A minibinder against a stress-response A/B barrel protein

The starting design was an 80-residue minibinder that laid three β-strands against the stress-response A/B barrel domain-containing protein of Dissophora globulifera, or possibly one domain of it. All structures and binding outcomes here were computed, and none was checked by experiment.

Target: MTIAHVVLLKVKPSVSEEKAQEILKALADLREKLPKGVMQSVHLGTNFADHNQGFTHSFTMTFKTKEDLEFYNVSEVHQDVAKNLVFPNIDDVLAVDYNVVDYSYPLI

Starting design: GKINYADAVINVAKKGENFVLAVAFLDKNGDVIATKTAEISKKQLKKIGLKVKSLEDAKKKLKKHKDKVVKKLLKEGIID

Predicted structure:
């Protein structure tokens, strides 16, 4: 059962887009710094939606199990990036965790 | 149950007055075959042979004693 971990970041206005992209890259690089197979996928980018409540960037990671997500959450590589790079550069964060539901069946 | 693994990786974080342990079990190729987690107290850590003063102390001691700790966690049913 796939777990989606979706995070919205409210990056500080004083932080350049170049710096924001460095932060996103550091988050993306975590997949390769974790034991192989813990994080299935990662994708991320700049939020261009008009109805955004001030959230500027987002990333989505997927995991096979809730235990894999928890391993990621408590890992040193994640905590170091969060503490040293993410939290100093944001005003807010919102996380959504859910079990992926697949509705790819024919509707009829 | 029994996990047939070649190596393990342990991480720990603080959760209130307790700790969360997360263990990734690896095959010989370094691929994750299972991940187990448990919330554990300082008292429970002491029972498996670890006296810890802080989160940083726990991280250091878990790395130093990884194989013994993993075996104890499995034996005591703290992770399954």
């Amino acid at each position: 059962m796939t777990i989606a971990h979706v995070v919205l970041l409210k990056v500080k206005p004083s932080v350049s887009e170049e710096k924001a992209q460095e932060i996103l890259k550091a988050l993306a690089d975590l997949r390769e710094k974790l034991p192989k197979g813990v994080m299935q996928s990662v994708h991320l980018g700049t939020n261009f939606a008009d109805h955004n409540q001030g959230f500027t960037h987002s990333f989505t990671m997927t995991f096979k199990t809730k235990e894999d997500l928890e391993f990621y959450n408590v890992s040193e590589v994640h905590q170091d990036v969060a503490k040293n790079l993410v939290f100093p550069n944001i005003d807010d964060v919102l996380a959504v965790d859910y079990n992926v539901v697949d509705y790819s069946y024919p509707l009829i | 149950g029994k996990i047939n693994y070649a190596d393990a990786v342990i991480n720990v974080a603080k959760k209130g007055e307790n700790f969360v342990l997360a263990v990734a079990f690896l095959d010989k190729n370094g691929d994750v075959i299972a991940t187990k987690t448990a919330e554990i107290s300082k008292k429970q850590l002491k029972k498996i042979g670890l006296k810890v003063k802080s989160l940083e102390d726990a991280k250091k001691k878990l790395k130093k004693h990884k194989d013994k700790v993993v075996k104890k966690l499995l034996k005591e049913g703290i992770i399954d």

At the centre, binder Val9, Ala22, Ala24 and Thr35 surrounded target Phe71, while binder Asn11, Ala13 and Val20 met target Val74. Binder Asn11 also hydrogen-bonded to the backbone of target Glu76, and the third strand's Thr35 and Thr37 lay along target Glu67, Asp68 and Glu70. On one flank, binder Asp31 and Val32 held the target loop containing Pro35, Lys36 and Val38. On the other, binder Lys59 and Lys63 reached from the second helix to target Gln79 and Glu76, respectively. Each variant mutated one binder residue in the incumbent, the best design up to that point.

1. p.Leu26Phe came out far behind in the prediction. Leu26, on the second strand, had only grazed target Pro35, and with phenylalanine the binder could not be placed reliably. The rigid ring may have crowded the target loop or the binder's own fold.

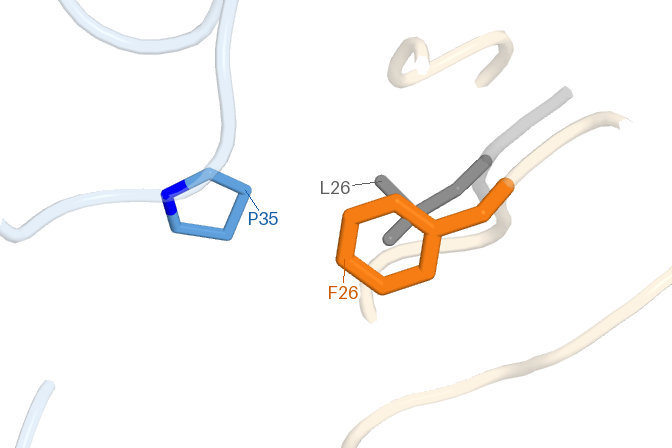
The p.Leu26Phe site beside target Pro35, with the old side chain gray, the new one orange and the target blue. Here and below, any dashes link polar atoms that lie close in one sampled model; the description keeps to bonds found in a majority of the models.

2. p.Val20Ser left computed binding about level. On the second strand, valine had rested against target Glu70 and Val74, whereas serine hydrogen-bonded to Glu70. Binder Asn11 also gained a bond to the backbone of target Phe71. Polar contacts apparently made up for the lost packing, and the incumbent kept valine.

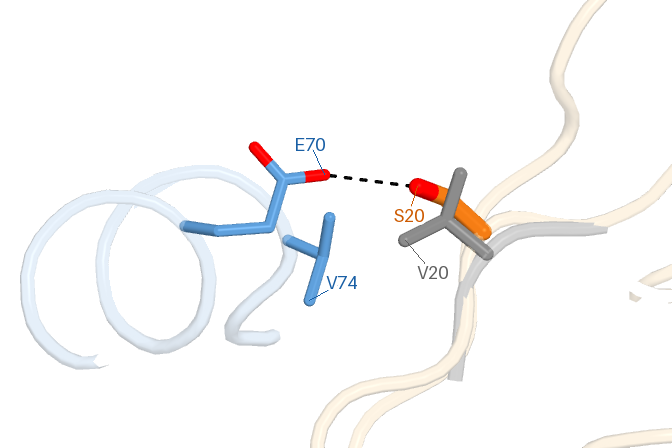
The p.Val20Ser mutation with target Glu70 and Val74.

3. p.Val23Tyr was a poorer predicted binder. Both side chains made only glancing contact with target Phe71, and small gains and losses nearby offered no clear explanation. Strand residues alternate in direction, so position 23, between Ala22 and Ala24, probably faced the binder's core, where tyrosine may have fitted badly.

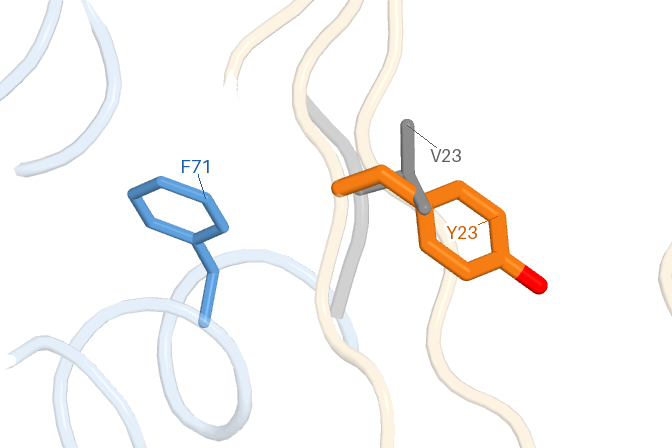
The p.Val23Tyr mutation near target Phe71.

4. With p.Val23Gln, computed binding went down sharply. No dependable pose emerged, although valine had scarcely met target Phe71. Taken with the tyrosine result, this suggested that the binder's fold needed a compact hydrophobic residue here.

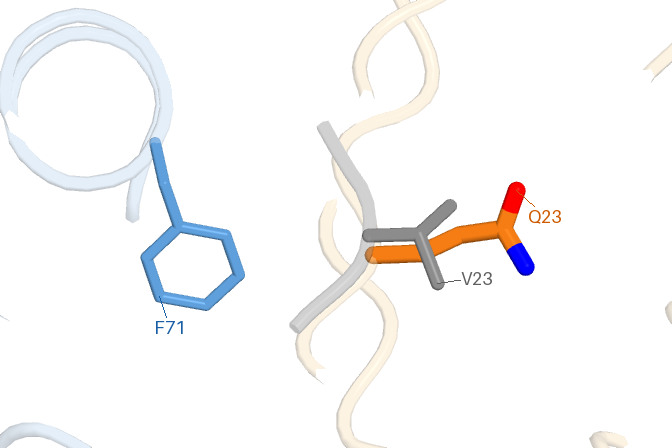
The p.Val23Gln site near target Phe71.

5. p.Ala22Leu was a much poorer predicted binder. Ala22 had sat against target Phe71 in the middle of the sheet, and leucine left the docking uncertain. There was probably little room for more than a methyl group between strand and target helix.

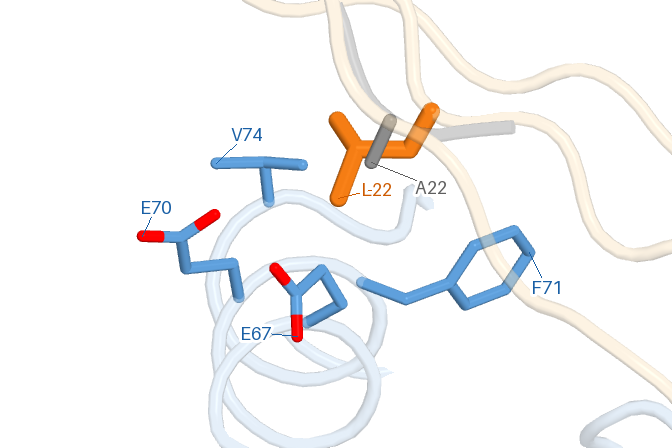
The p.Ala22Leu site with target Glu67, Glu70, Phe71 and Val74.

6. p.Lys59Arg came out ahead in the prediction and became the incumbent. Lysine had hydrogen-bonded to target Gln79 from the second helix. Arginine kept that bond, lay against target Glu76 and formed a salt bridge with it, plausibly because its broad guanidinium group could serve both partners. The sheet's contacts shifted too: some packing was lost, while the backbone of binder Val12 gained a bond to Gln79.

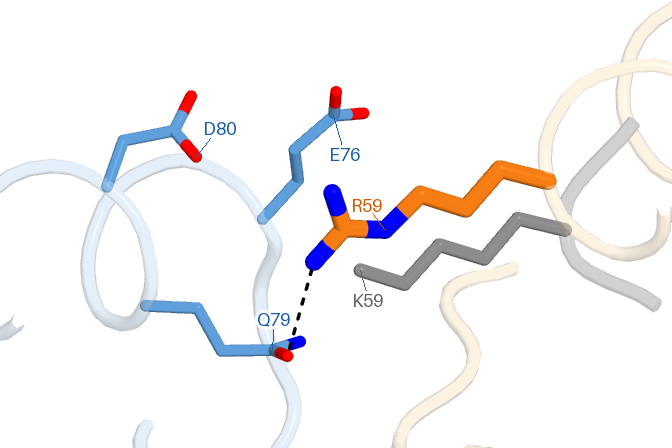
The p.Lys59Arg mutation with target Glu76, Gln79 and Asp80.

7. p.Val32Asp fell far behind the Arg59 incumbent in the prediction. This loop valine had nestled against target Pro35, Lys36 and Val38. Aspartate preserved the main-chain hydrogen bond to Lys36 and the Val38 contact, and added a salt bridge to target Lys64, but it also came close to target Asp68. Repulsion and the cost of partly burying a charge probably outweighed the new ion pair.

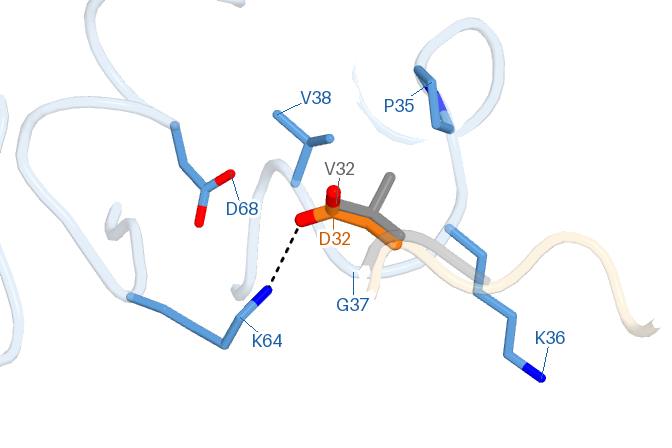
The p.Val32Asp mutation with target Pro35, Lys36, Val38, Lys64 and Asp68.

8. For p.Val20Trp, computed binding went down by a large margin. Tryptophan maintained valine's contact with target Val74 and added packing and a hydrogen bond with target Glu70. However, the binder lost the bonds from Val12 to target Gln79 and from Thr35 to the backbone of target Glu67. The bulky indole may have unsettled the sheet's seating.

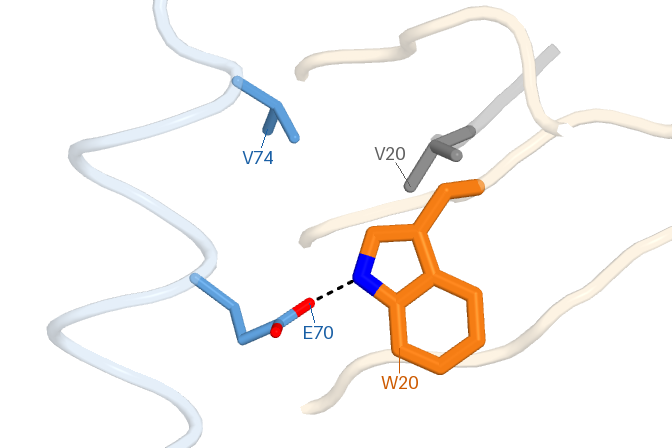
The p.Val20Trp mutation with target Glu70 and Val74.

9. p.Asn11Leu came out behind in the prediction. On the first strand, leucine touched target Val74 and Ser75 as asparagine had, and reached Phe71 as well. It could not hydrogen-bond to the backbone of target Glu76, however, and the neighbouring bond from binder Val12 to target Gln79 also disappeared. Extra hydrophobic contact seemed a poor exchange for these polar links.

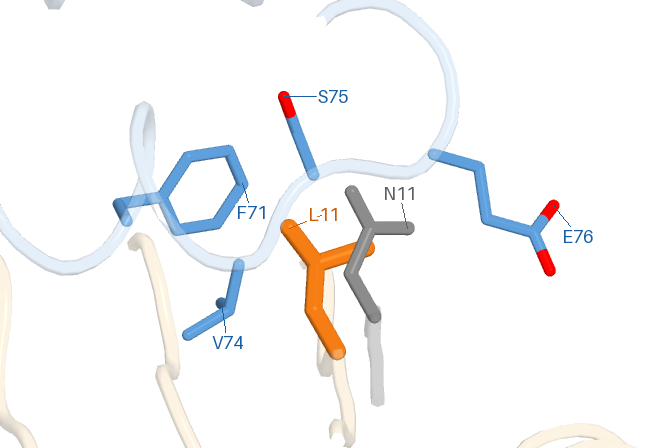
The p.Asn11Leu mutation with target Phe71, Val74, Ser75 and Glu76.

10. p.Val12Leu lowered computed binding. Valine had contributed through its backbone bond to target Gln79, whereas leucine lacked that bond and merely brushed target Val74. Since leucine has the same backbone groups, the effect was presumably indirect, perhaps a shift of the first strand on losing a β-branched residue.

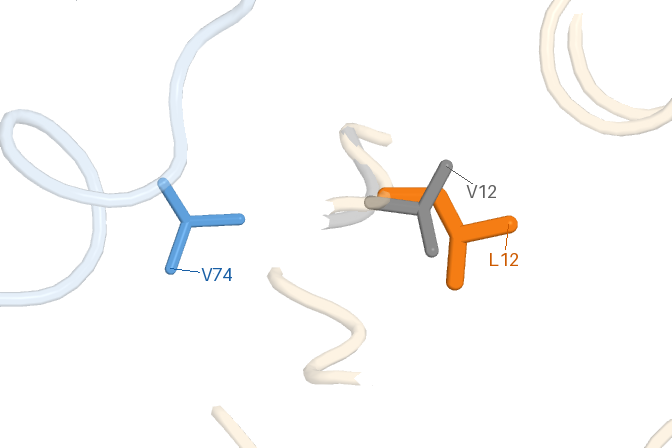
The p.Val12Leu mutation near target Val74.

11. p.Ala24Phe was a far poorer predicted binder and gave no trustworthy complex. In the incumbent, this second-strand alanine fitted against target Pro35 and Phe71. As at position 22, the target probably already filled the space a larger side chain would need.

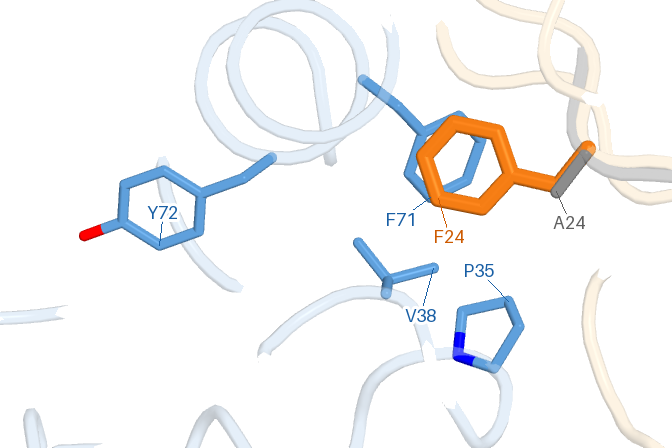
The p.Ala24Phe variant laid onto the earlier design's pose, with target Pro35, Val38, Phe71 and Tyr72.

12. p.Val32Leu drew level in the prediction and was not adopted. Leucine retained the main-chain bond to target Lys36 and the contact with Val38, touching Gly37 in place of Pro35 and Lys36. Because it gave up Pro35 without evident cost, aspartate's problem here had more likely been its charge.

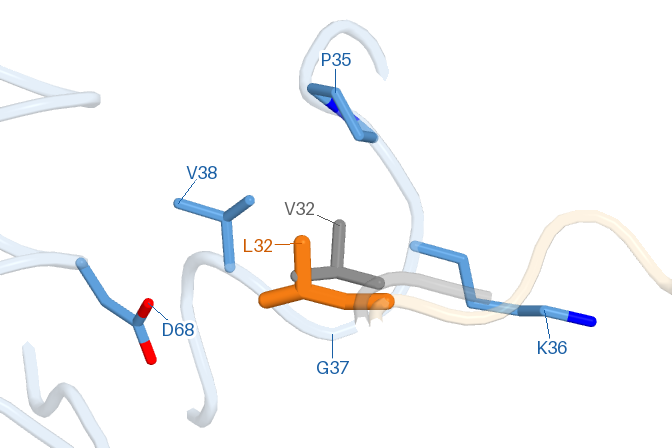
The p.Val32Leu mutation with target Pro35, Lys36, Gly37, Val38 and Asp68.

13. With p.Asn11Glu, computed binding went up, and the variant took over as incumbent, carrying Arg59 with it. Glutamate preserved asparagine's contacts with target Val74 and Ser75 and its bond to the Glu76 backbone, while extending to Phe71. Leucine had also reached Phe71, so the likelier advantage was the carboxylate, a strong acceptor for a backbone NH.

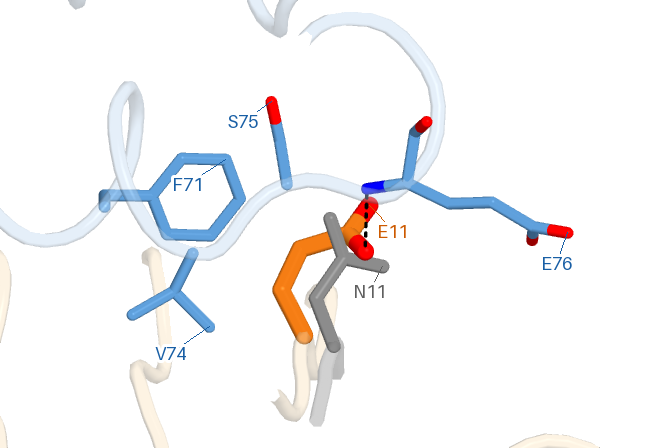
The p.Asn11Glu mutation with target Phe71, Val74, Ser75 and Glu76.

14. p.Lys60Glu made no real difference to computed binding, so lysine stayed. Although next to Arg59 on the second helix, neither residue made steady contact with the target, which probably explained why a charge reversal went unfelt.

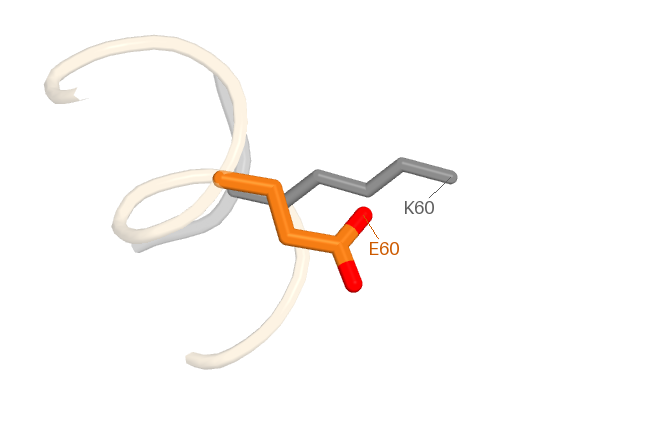
The p.Lys60Glu mutation, with no target residue close enough to draw.

15. p.Asn29Asp roughly tied with the incumbent in the prediction and was set aside. This loop position had no lasting target contact before or after, so the added charge had no obvious partner to attract or repel.

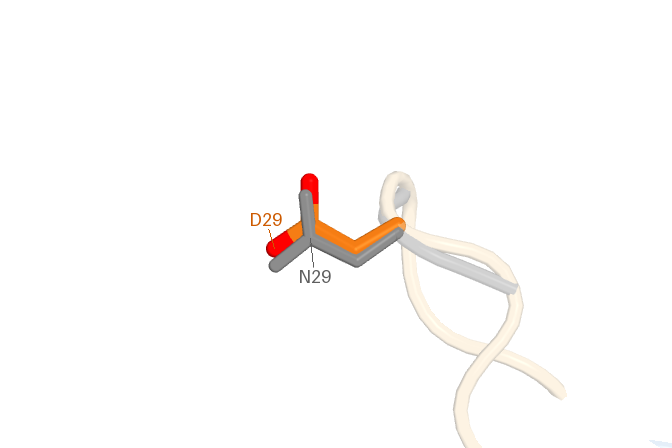
The p.Asn29Asp mutation, with no target residue near enough to show.

16. After p.Ala13Ser, computed binding held about steady, and alanine was retained. Both small side chains met target Val74 from the first strand. Binder Thr35 gained hydrogen bonds to the backbones of target Glu67 and Asp68, but some packing along that helix was lost, and the changes appeared to cancel.

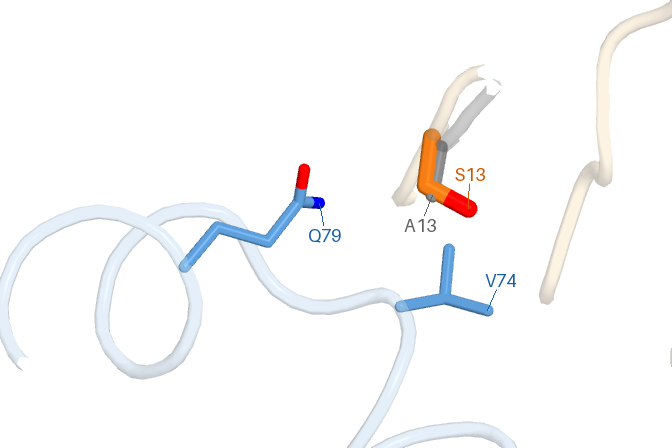
The p.Ala13Ser mutation with target Val74 and Gln79.

17. p.Glu11Asp was about as good a predicted binder as the incumbent, which kept glutamate. The shorter side chain lost target Phe71 and sat near the like charge of target Glu76, yet still bonded to that residue's backbone. This supported the inference that the carboxylate's hydrogen bond mattered more than reach.

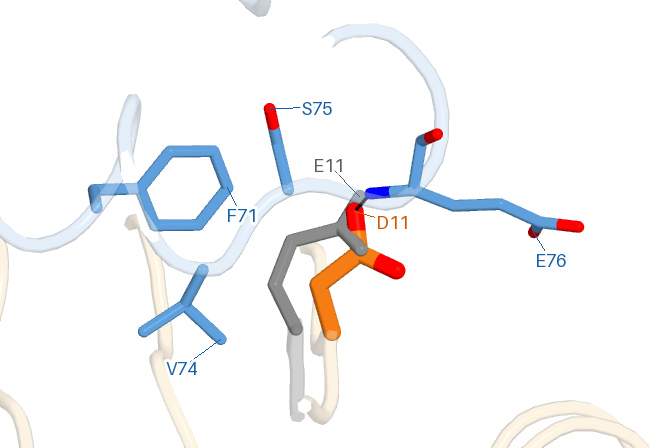
The p.Glu11Asp mutation with target Phe71, Val74, Ser75 and Glu76.

18. p.Val20Phe left computed binding essentially unchanged and was not taken forward. Phenylalanine leaned on target Glu70 and Val74 as valine had, although binder Ala22 lost touch with Val74. Position 20 thus seemed to tolerate sizes from serine to phenylalanine but not tryptophan, bearing in mind that each was tested in a different incumbent.

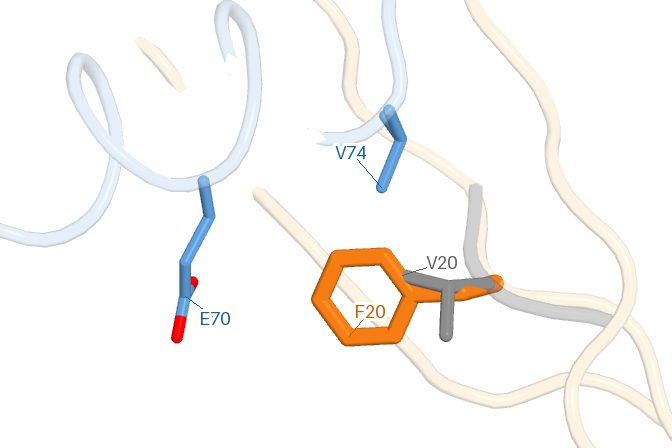
The p.Val20Phe mutation with target Glu70 and Val74.

The best design overall was p.Asn11Glu/p.Lys59Arg, which came out far ahead of the start in the prediction and had a confidently modelled interface. In it, Arg59 still lay against target Glu76 and bonded to Gln79, although the salt bridge was no longer evident.

Final design: GKINYADAVIEVAKKGENFVLAVAFLDKNGDVIATKTAEISKKQLKKIGLKVKSLEDARKKLKKHKDKVVKKLLKEGIID

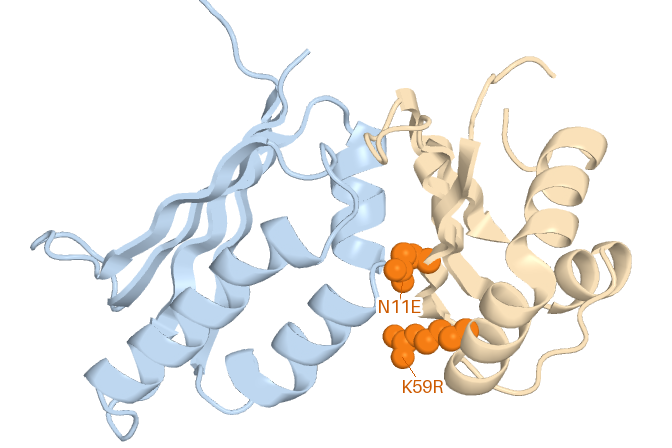
The whole final complex, with the target pale blue, the binder pale orange and the side chains that differ from the start as orange spheres.

For this target, the predictions favored a flat, close-fitting sheet over its Phe71 and Val74. On the binder, that meant alanine at 22 and 24, supported by Val9 and a small residue at 13, with more freedom at 20. Position 11 did best with an acidic side chain bonding to the backbone of target Glu76, and position 59 with arginine spanning target Glu76 and Gln79. Position 32 suited an aliphatic residue beside target Val38, with its main chain bonded to Lys36. Binder Asp31, Thr35 and Thr37 completed the interface but were never varied.

The predictions argued against bulk at binder positions 22, 24 and 26, tryptophan at 20, leucine at 11 and a negative charge at 32. They also favored leaving Val12 and Val23 alone, even though those side chains made little contact with the target.